Client: The target is a putative acetyltransferase from Alphaproteobacteria.

Target sequence: MPEIRKARKDDLVDLMEIWRRSVRATHDFLSESDFRAIEAAVAGSYLPEARLWVAVDGRDSPLAFMGLTAAHIDSLFVDPDARGKGLGAQLVAHARQVAGRRLTLEVNEQNEQALGFYQKMGFAVTGRSPRDGDGRPYPLLHMSLRAP

Starting minibinder: GLQAAIGRAFQNFVNFVKGDPEAGDPLIMLDHIFRGLMKLIFILRFFIRQLEAQIKKSGGKDKEAKKELKILEKMLKIVKELFPKLDEIYNQ

Consultant: Every structure and effect here is predicted, and none rests on measured binding.

Client: Binder F42 rests against target Y46, E49 and A50. Does F42I undermine what the starting design does well?

Consultant: No, it is predicted to build on it, and this variant becomes the baseline. Isoleucine contacts target S45 and Y46, so a smaller, branched hydrophobe may fit this target helix better.

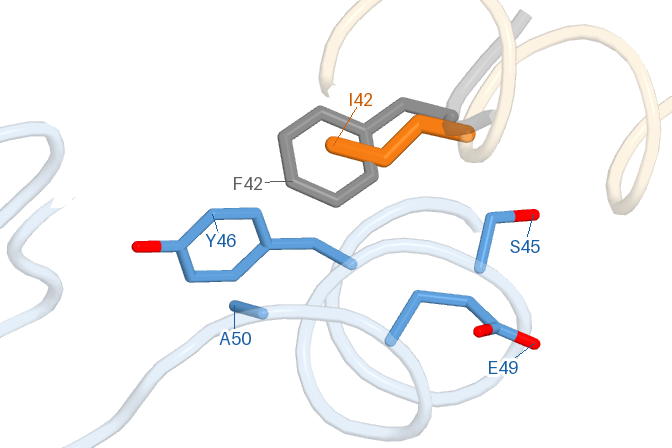
F42I beside target S45, Y46, E49 and A50, with the old side chain gray, the new one orange and target residues blue. The close-ups each come from a single predicted structure, whose polar contacts are dashed; only those that persist from model to model count as bonds in the text.

Client: Binder loop residue E22 has no stable target contact. What is the net effect of E22D?

Consultant: None on predicted binding, so E22 stays. The shorter aspartate keeps the charge and likewise finds no lasting partner.

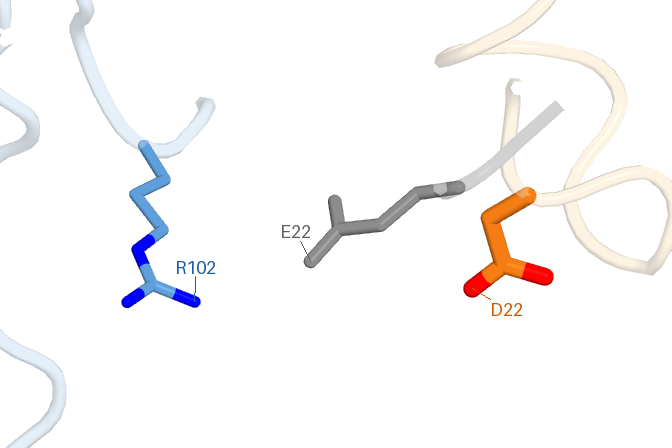
E22D with target R102.

Client: R45, in binder helix 2, forms a salt bridge with target E49, touches S45 and P48, and hydrogen-bonds to the G44 backbone. Is R45Y tighter or looser?

Consultant: Much looser, by prediction, so R45 stays. The variant cannot be placed reliably on the target, which leaves loss of the charge pair a tentative explanation.

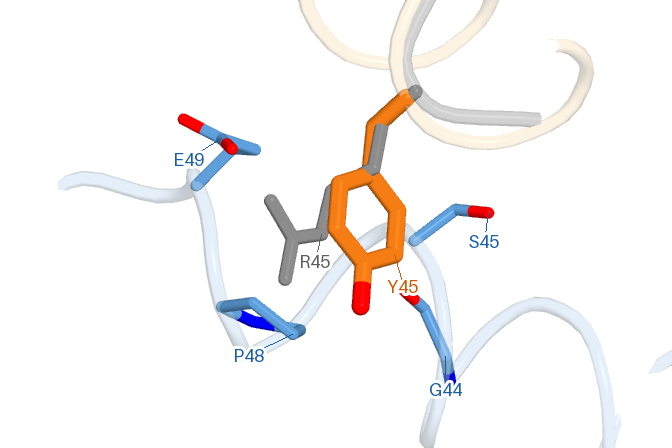
R45Y laid onto the baseline pose, with target G44, S45, P48 and E49.

Client: I'm planning P84D in binder helix 3, where proline makes no consistent target contact. What happens to binding?

Consultant: Predicted binding increases, and P84D joins the baseline. Aspartate only grazes target R51, though it may benefit from that positive charge. Removing proline may also steady the helix.

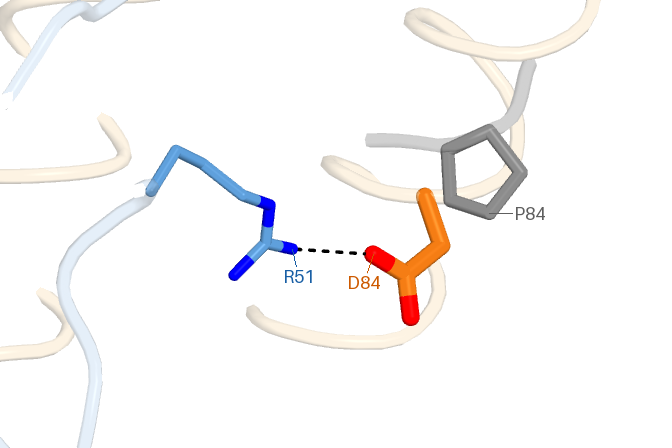
P84D with target R51.

Client: Binder D31 forms a salt bridge with target R101. If built, would D31V beat the baseline?

Consultant: Probably not; it is predicted to fall short, so D31 stays. Valine contacts target A70 and A71, and other contacts appear elsewhere, but these apparently cannot replace the charge pair.

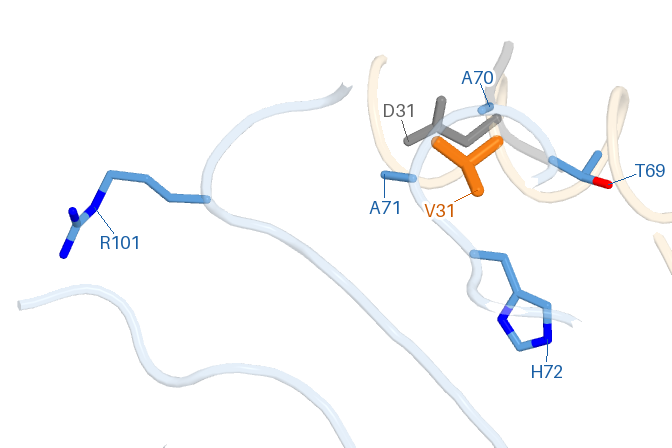
D31V with target T69, A70, A71, H72 and R101.

Client: In the current baseline, binder R45 touches target S45 and pairs with E49. Does R45Y undermine binding in this setting?

Consultant: Yes, severely in the predictions, and it is set aside. Tyrosine still touches both target residues and hydrogen-bonds to E49, but the salt bridge is gone. A bulky neutral ring seems a poor substitute for positive charge.

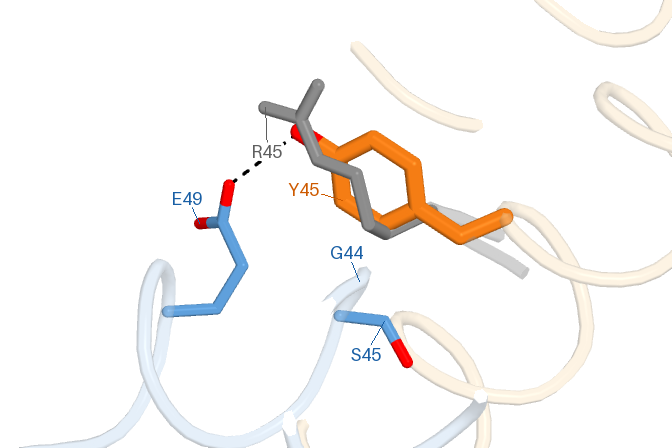
R45Y with target G44, S45 and E49.

Client: F16, in binder helix 1, has no persistent target contact. What is the net effect of F16D?

Consultant: A large predicted gain, so F16D enters the baseline. Aspartate lies near target E106, a like charge, which cannot explain the benefit. Elsewhere, though, binder R8 now meets target D134, binder N12 hydrogen-bonds to the target G133 backbone, and binder D20 pairs with target R102. Removing the ring may let the binder settle against these loops, despite some lost packing on target E49 and R51.

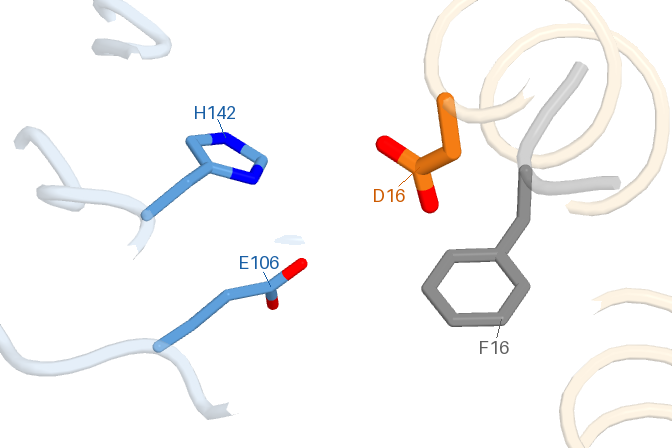
F16D with target E106 and H142, the unmutated binder laid onto the variant's pose.

Client: Binder R35 hydrogen-bonds to target H72 and forms a salt bridge with E106. Is R35P tighter or looser than the baseline?

Consultant: Looser, as modelled, so R35 remains. Proline touches target T69 and H72 but makes neither polar interaction, and it may distort binder helix 2.

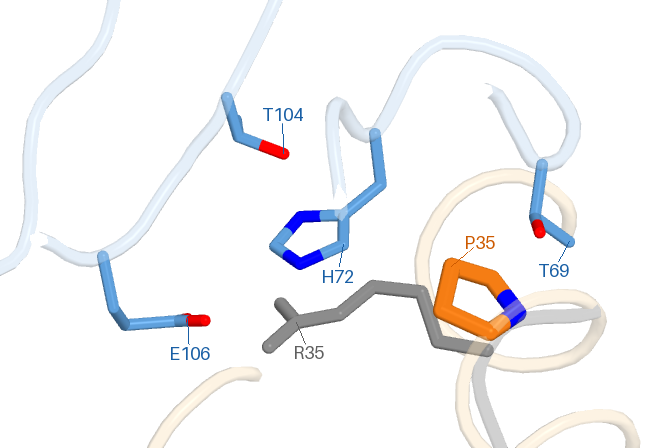
R35P with target T69, H72, T104 and E106.

Client: Binder R45 still lies against target S45 and pairs with E49. What happens if I introduce R45K?

Consultant: Predicted binding stays put, as does the baseline. Lysine preserves both contacts, including the salt bridge. Set beside tyrosine, this suggests that positive charge on a flexible side chain is what counts.

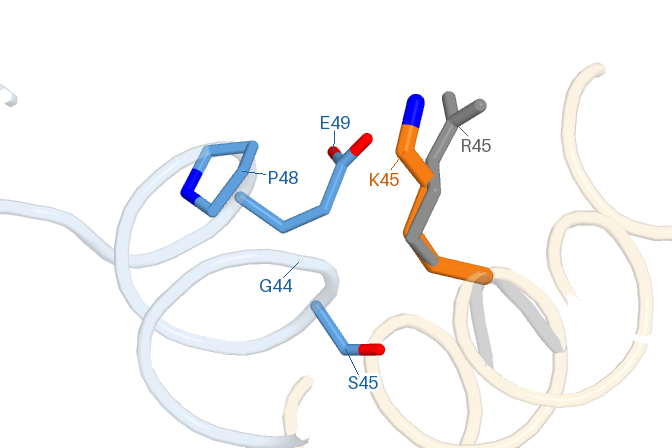
R45K with target G44, S45, P48 and E49.

Client: Binder F34 leans on target A70. Would an F34Q variant beat the baseline?

Consultant: Probably not; they are predicted to be even, and F34 stays. Glutamine also reaches target A70, so that contact seems not to need an aromatic ring.

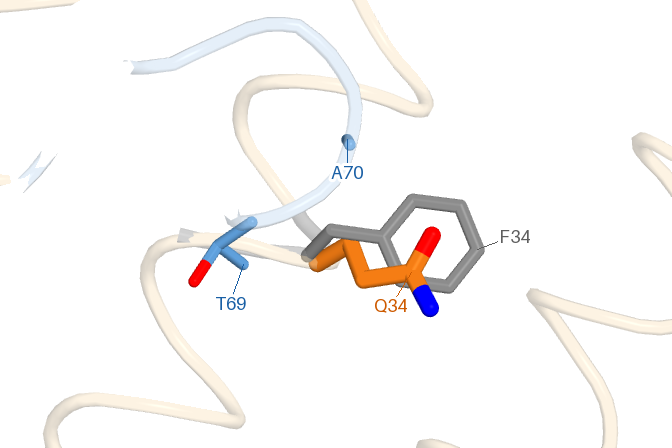
F34Q with target T69 and A70.

Client: D20, in a binder loop, forms a salt bridge with target R102. Does D20L undermine the baseline?

Consultant: Yes, predicted binding drops sharply, so D20 is kept. Leucine finds no stable partner, and binder R8 and N12 lose their hold on target D134 and G133. The salt bridge may help position helix 1.

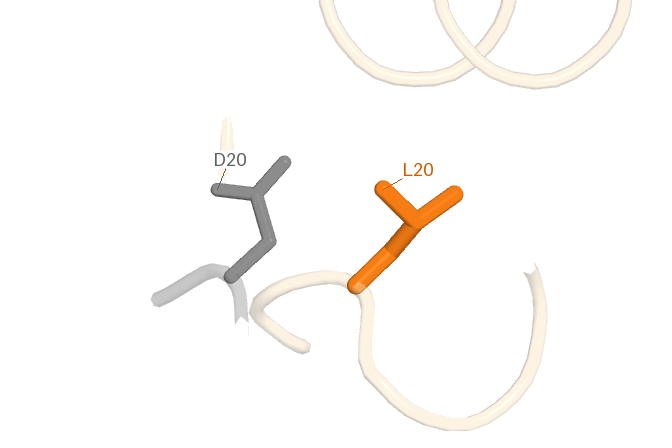
D20L, the unmutated binder laid onto the variant's pose, with no target residue near enough to draw.

Client: Binder H32 only brushes target R102. What is the net effect of H32E?

Consultant: A large predicted loss, so H32 stays. Glutamate might seem suited to a nearby arginine, yet it makes no lasting target contact, and the same helix 1 contacts disappear. Repulsion among the binder's acidic residues could shift the pose, but the contacts leave the cause open.

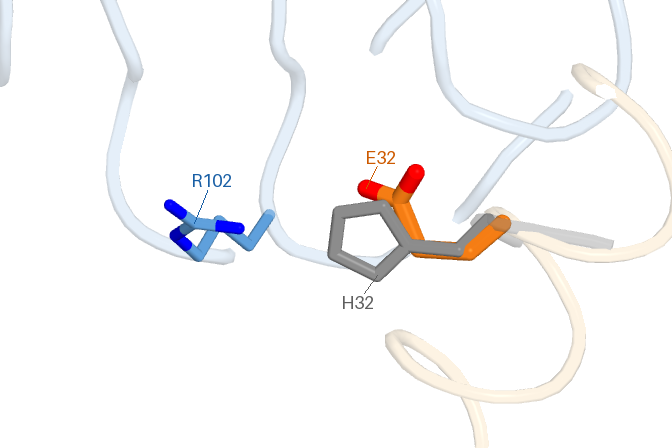
H32E with target R102.

Client: Binder D87 makes a salt bridge with target R51. Does D87Y bind more tightly or more loosely?

Consultant: Neither; computed affinity matches the baseline, which keeps D87. Tyrosine lies against target R51, and binder M38 gains contact there too, so packing may offset the lost charge pair.

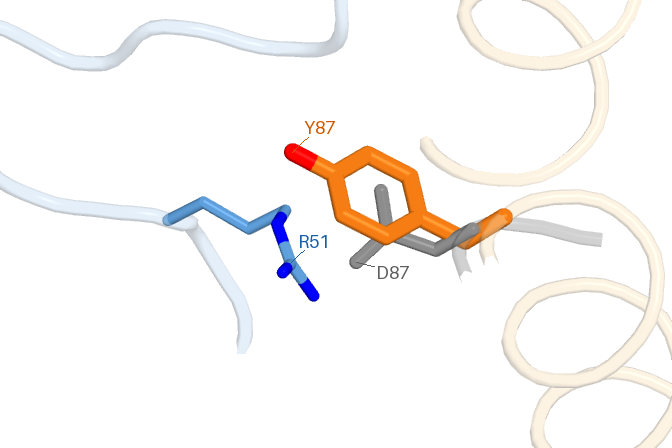
D87Y with target R51.

Client: Binder F46 has a backbone hydrogen bond with target S45. Suppose I make F46Y: what happens to binding?

Consultant: It is expected to hold level, so F46 remains. The tyrosine only skims target S45, and its added hydroxyl apparently finds nothing useful.

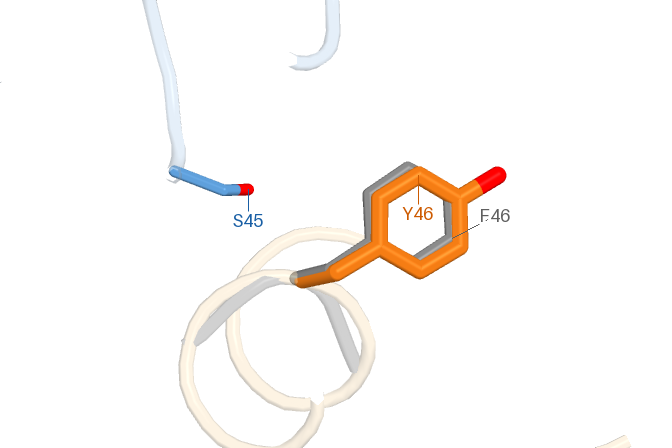
Binder F46Y with target S45.

Client: Binder D16 sits near the like charge of target E106. Would D16N outdo the baseline?

Consultant: Probably not; the predictions put them level, and D16 stays. Asparagine lightly touches target E106 and H142. The benefit of F16D therefore probably comes from replacing phenylalanine with something small and polar, with the charge mattering little.

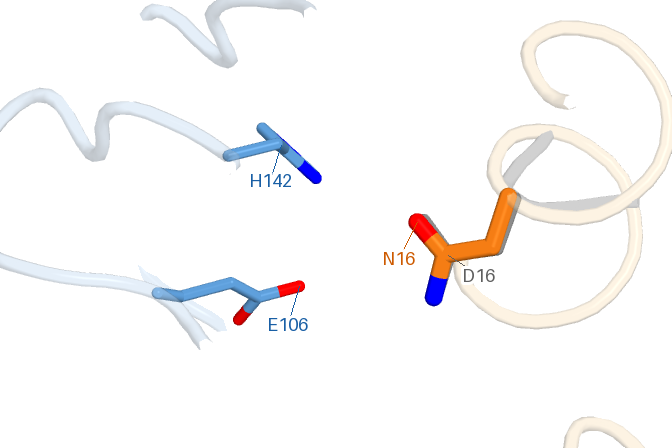
D16N with target E106 and H142.

Client: Back at binder R35, with its links to target H72 and E106, does R35L undermine the baseline?

Consultant: Yes, modelled binding weakens, so arginine is retained. Leucine touches target H72 without the hydrogen bond or the E106 salt bridge. Since leucine suits helices, the loss of these polar links is a likelier common explanation for R35L and R35P than helix disruption.

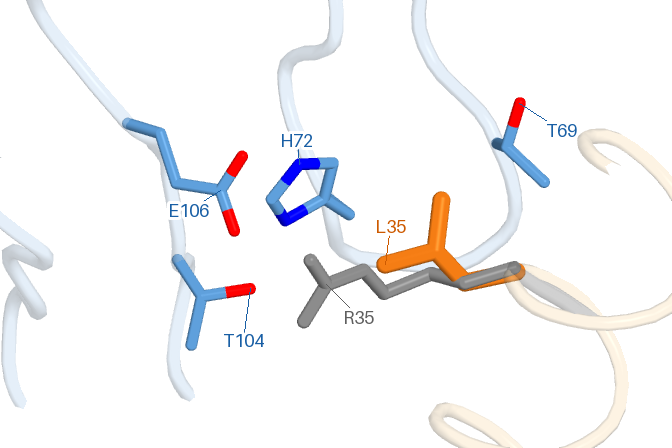
R35L with target T69, H72, T104 and E106.

Client: Binder Y90 lies against target R101 and hydrogen-bonds to it. What is the net effect of Y90T?

Consultant: No net effect is predicted, and Y90 stays. Threonine has no regular target contact, which suggests that the tyrosine's interactions are dispensable.

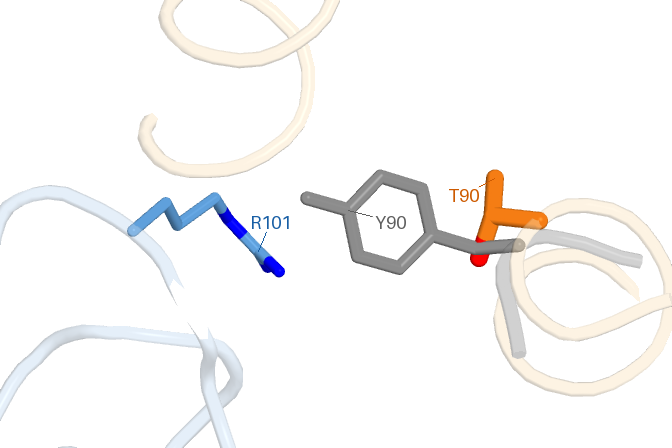
Y90T with target R101.

Client: Which design comes out best overall?

Consultant: The variant with the mutations F42I/P84D/F16D. It is predicted to bind far better than the start, and its interface is modelled with confidence.

Its sequence: GLQAAIGRAFQNFVNDVKGDPEAGDPLIMLDHIFRGLMKLIIILRFFIRQLEAQIKKSGGKDKEAKKELKILEKMLKIVKELFDKLDEIYNQ

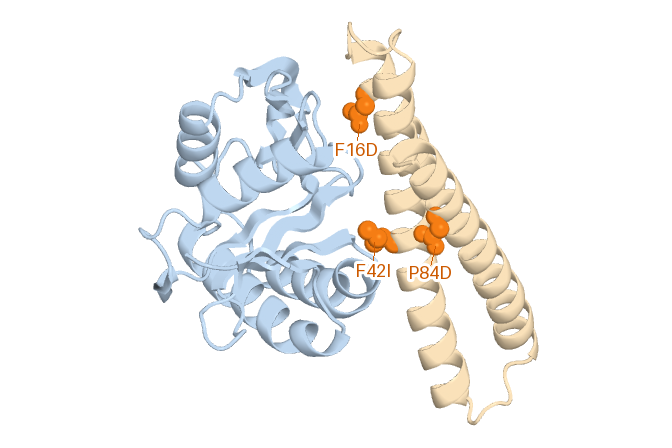
The whole complex, with the target pale blue, the binder pale orange and side chains that differ from the start as orange spheres.

Client: So what does this target want from a binder?

Consultant: The predictions favor complementary charges around a hydrophobic patch. On the binder, that means arginine or lysine at 45 for target E49, arginine at 35 for target H72 and E106, and aspartates at 31 and 20 for target R101 and R102. Aspartate is also favored at binder position 84, and it pairs with target R51 in the final complex.

They also favor a compact hydrophobe, isoleucine, at binder position 42, against target S45 and Y46. A small polar residue at binder position 16 seems to let helix 1 reach the target loop at G133 and D134. Binder positions 22, 34, 46, 87 and 90 each tolerate the single substitution considered, so a visible contact is not always an essential one.

In the binder, the predictions argue against phenylalanine at 16, proline at 35 or 84, glutamate at 32, and trading the charged residues at 20, 31, 35 or 45 for hydrophobic or aromatic ones.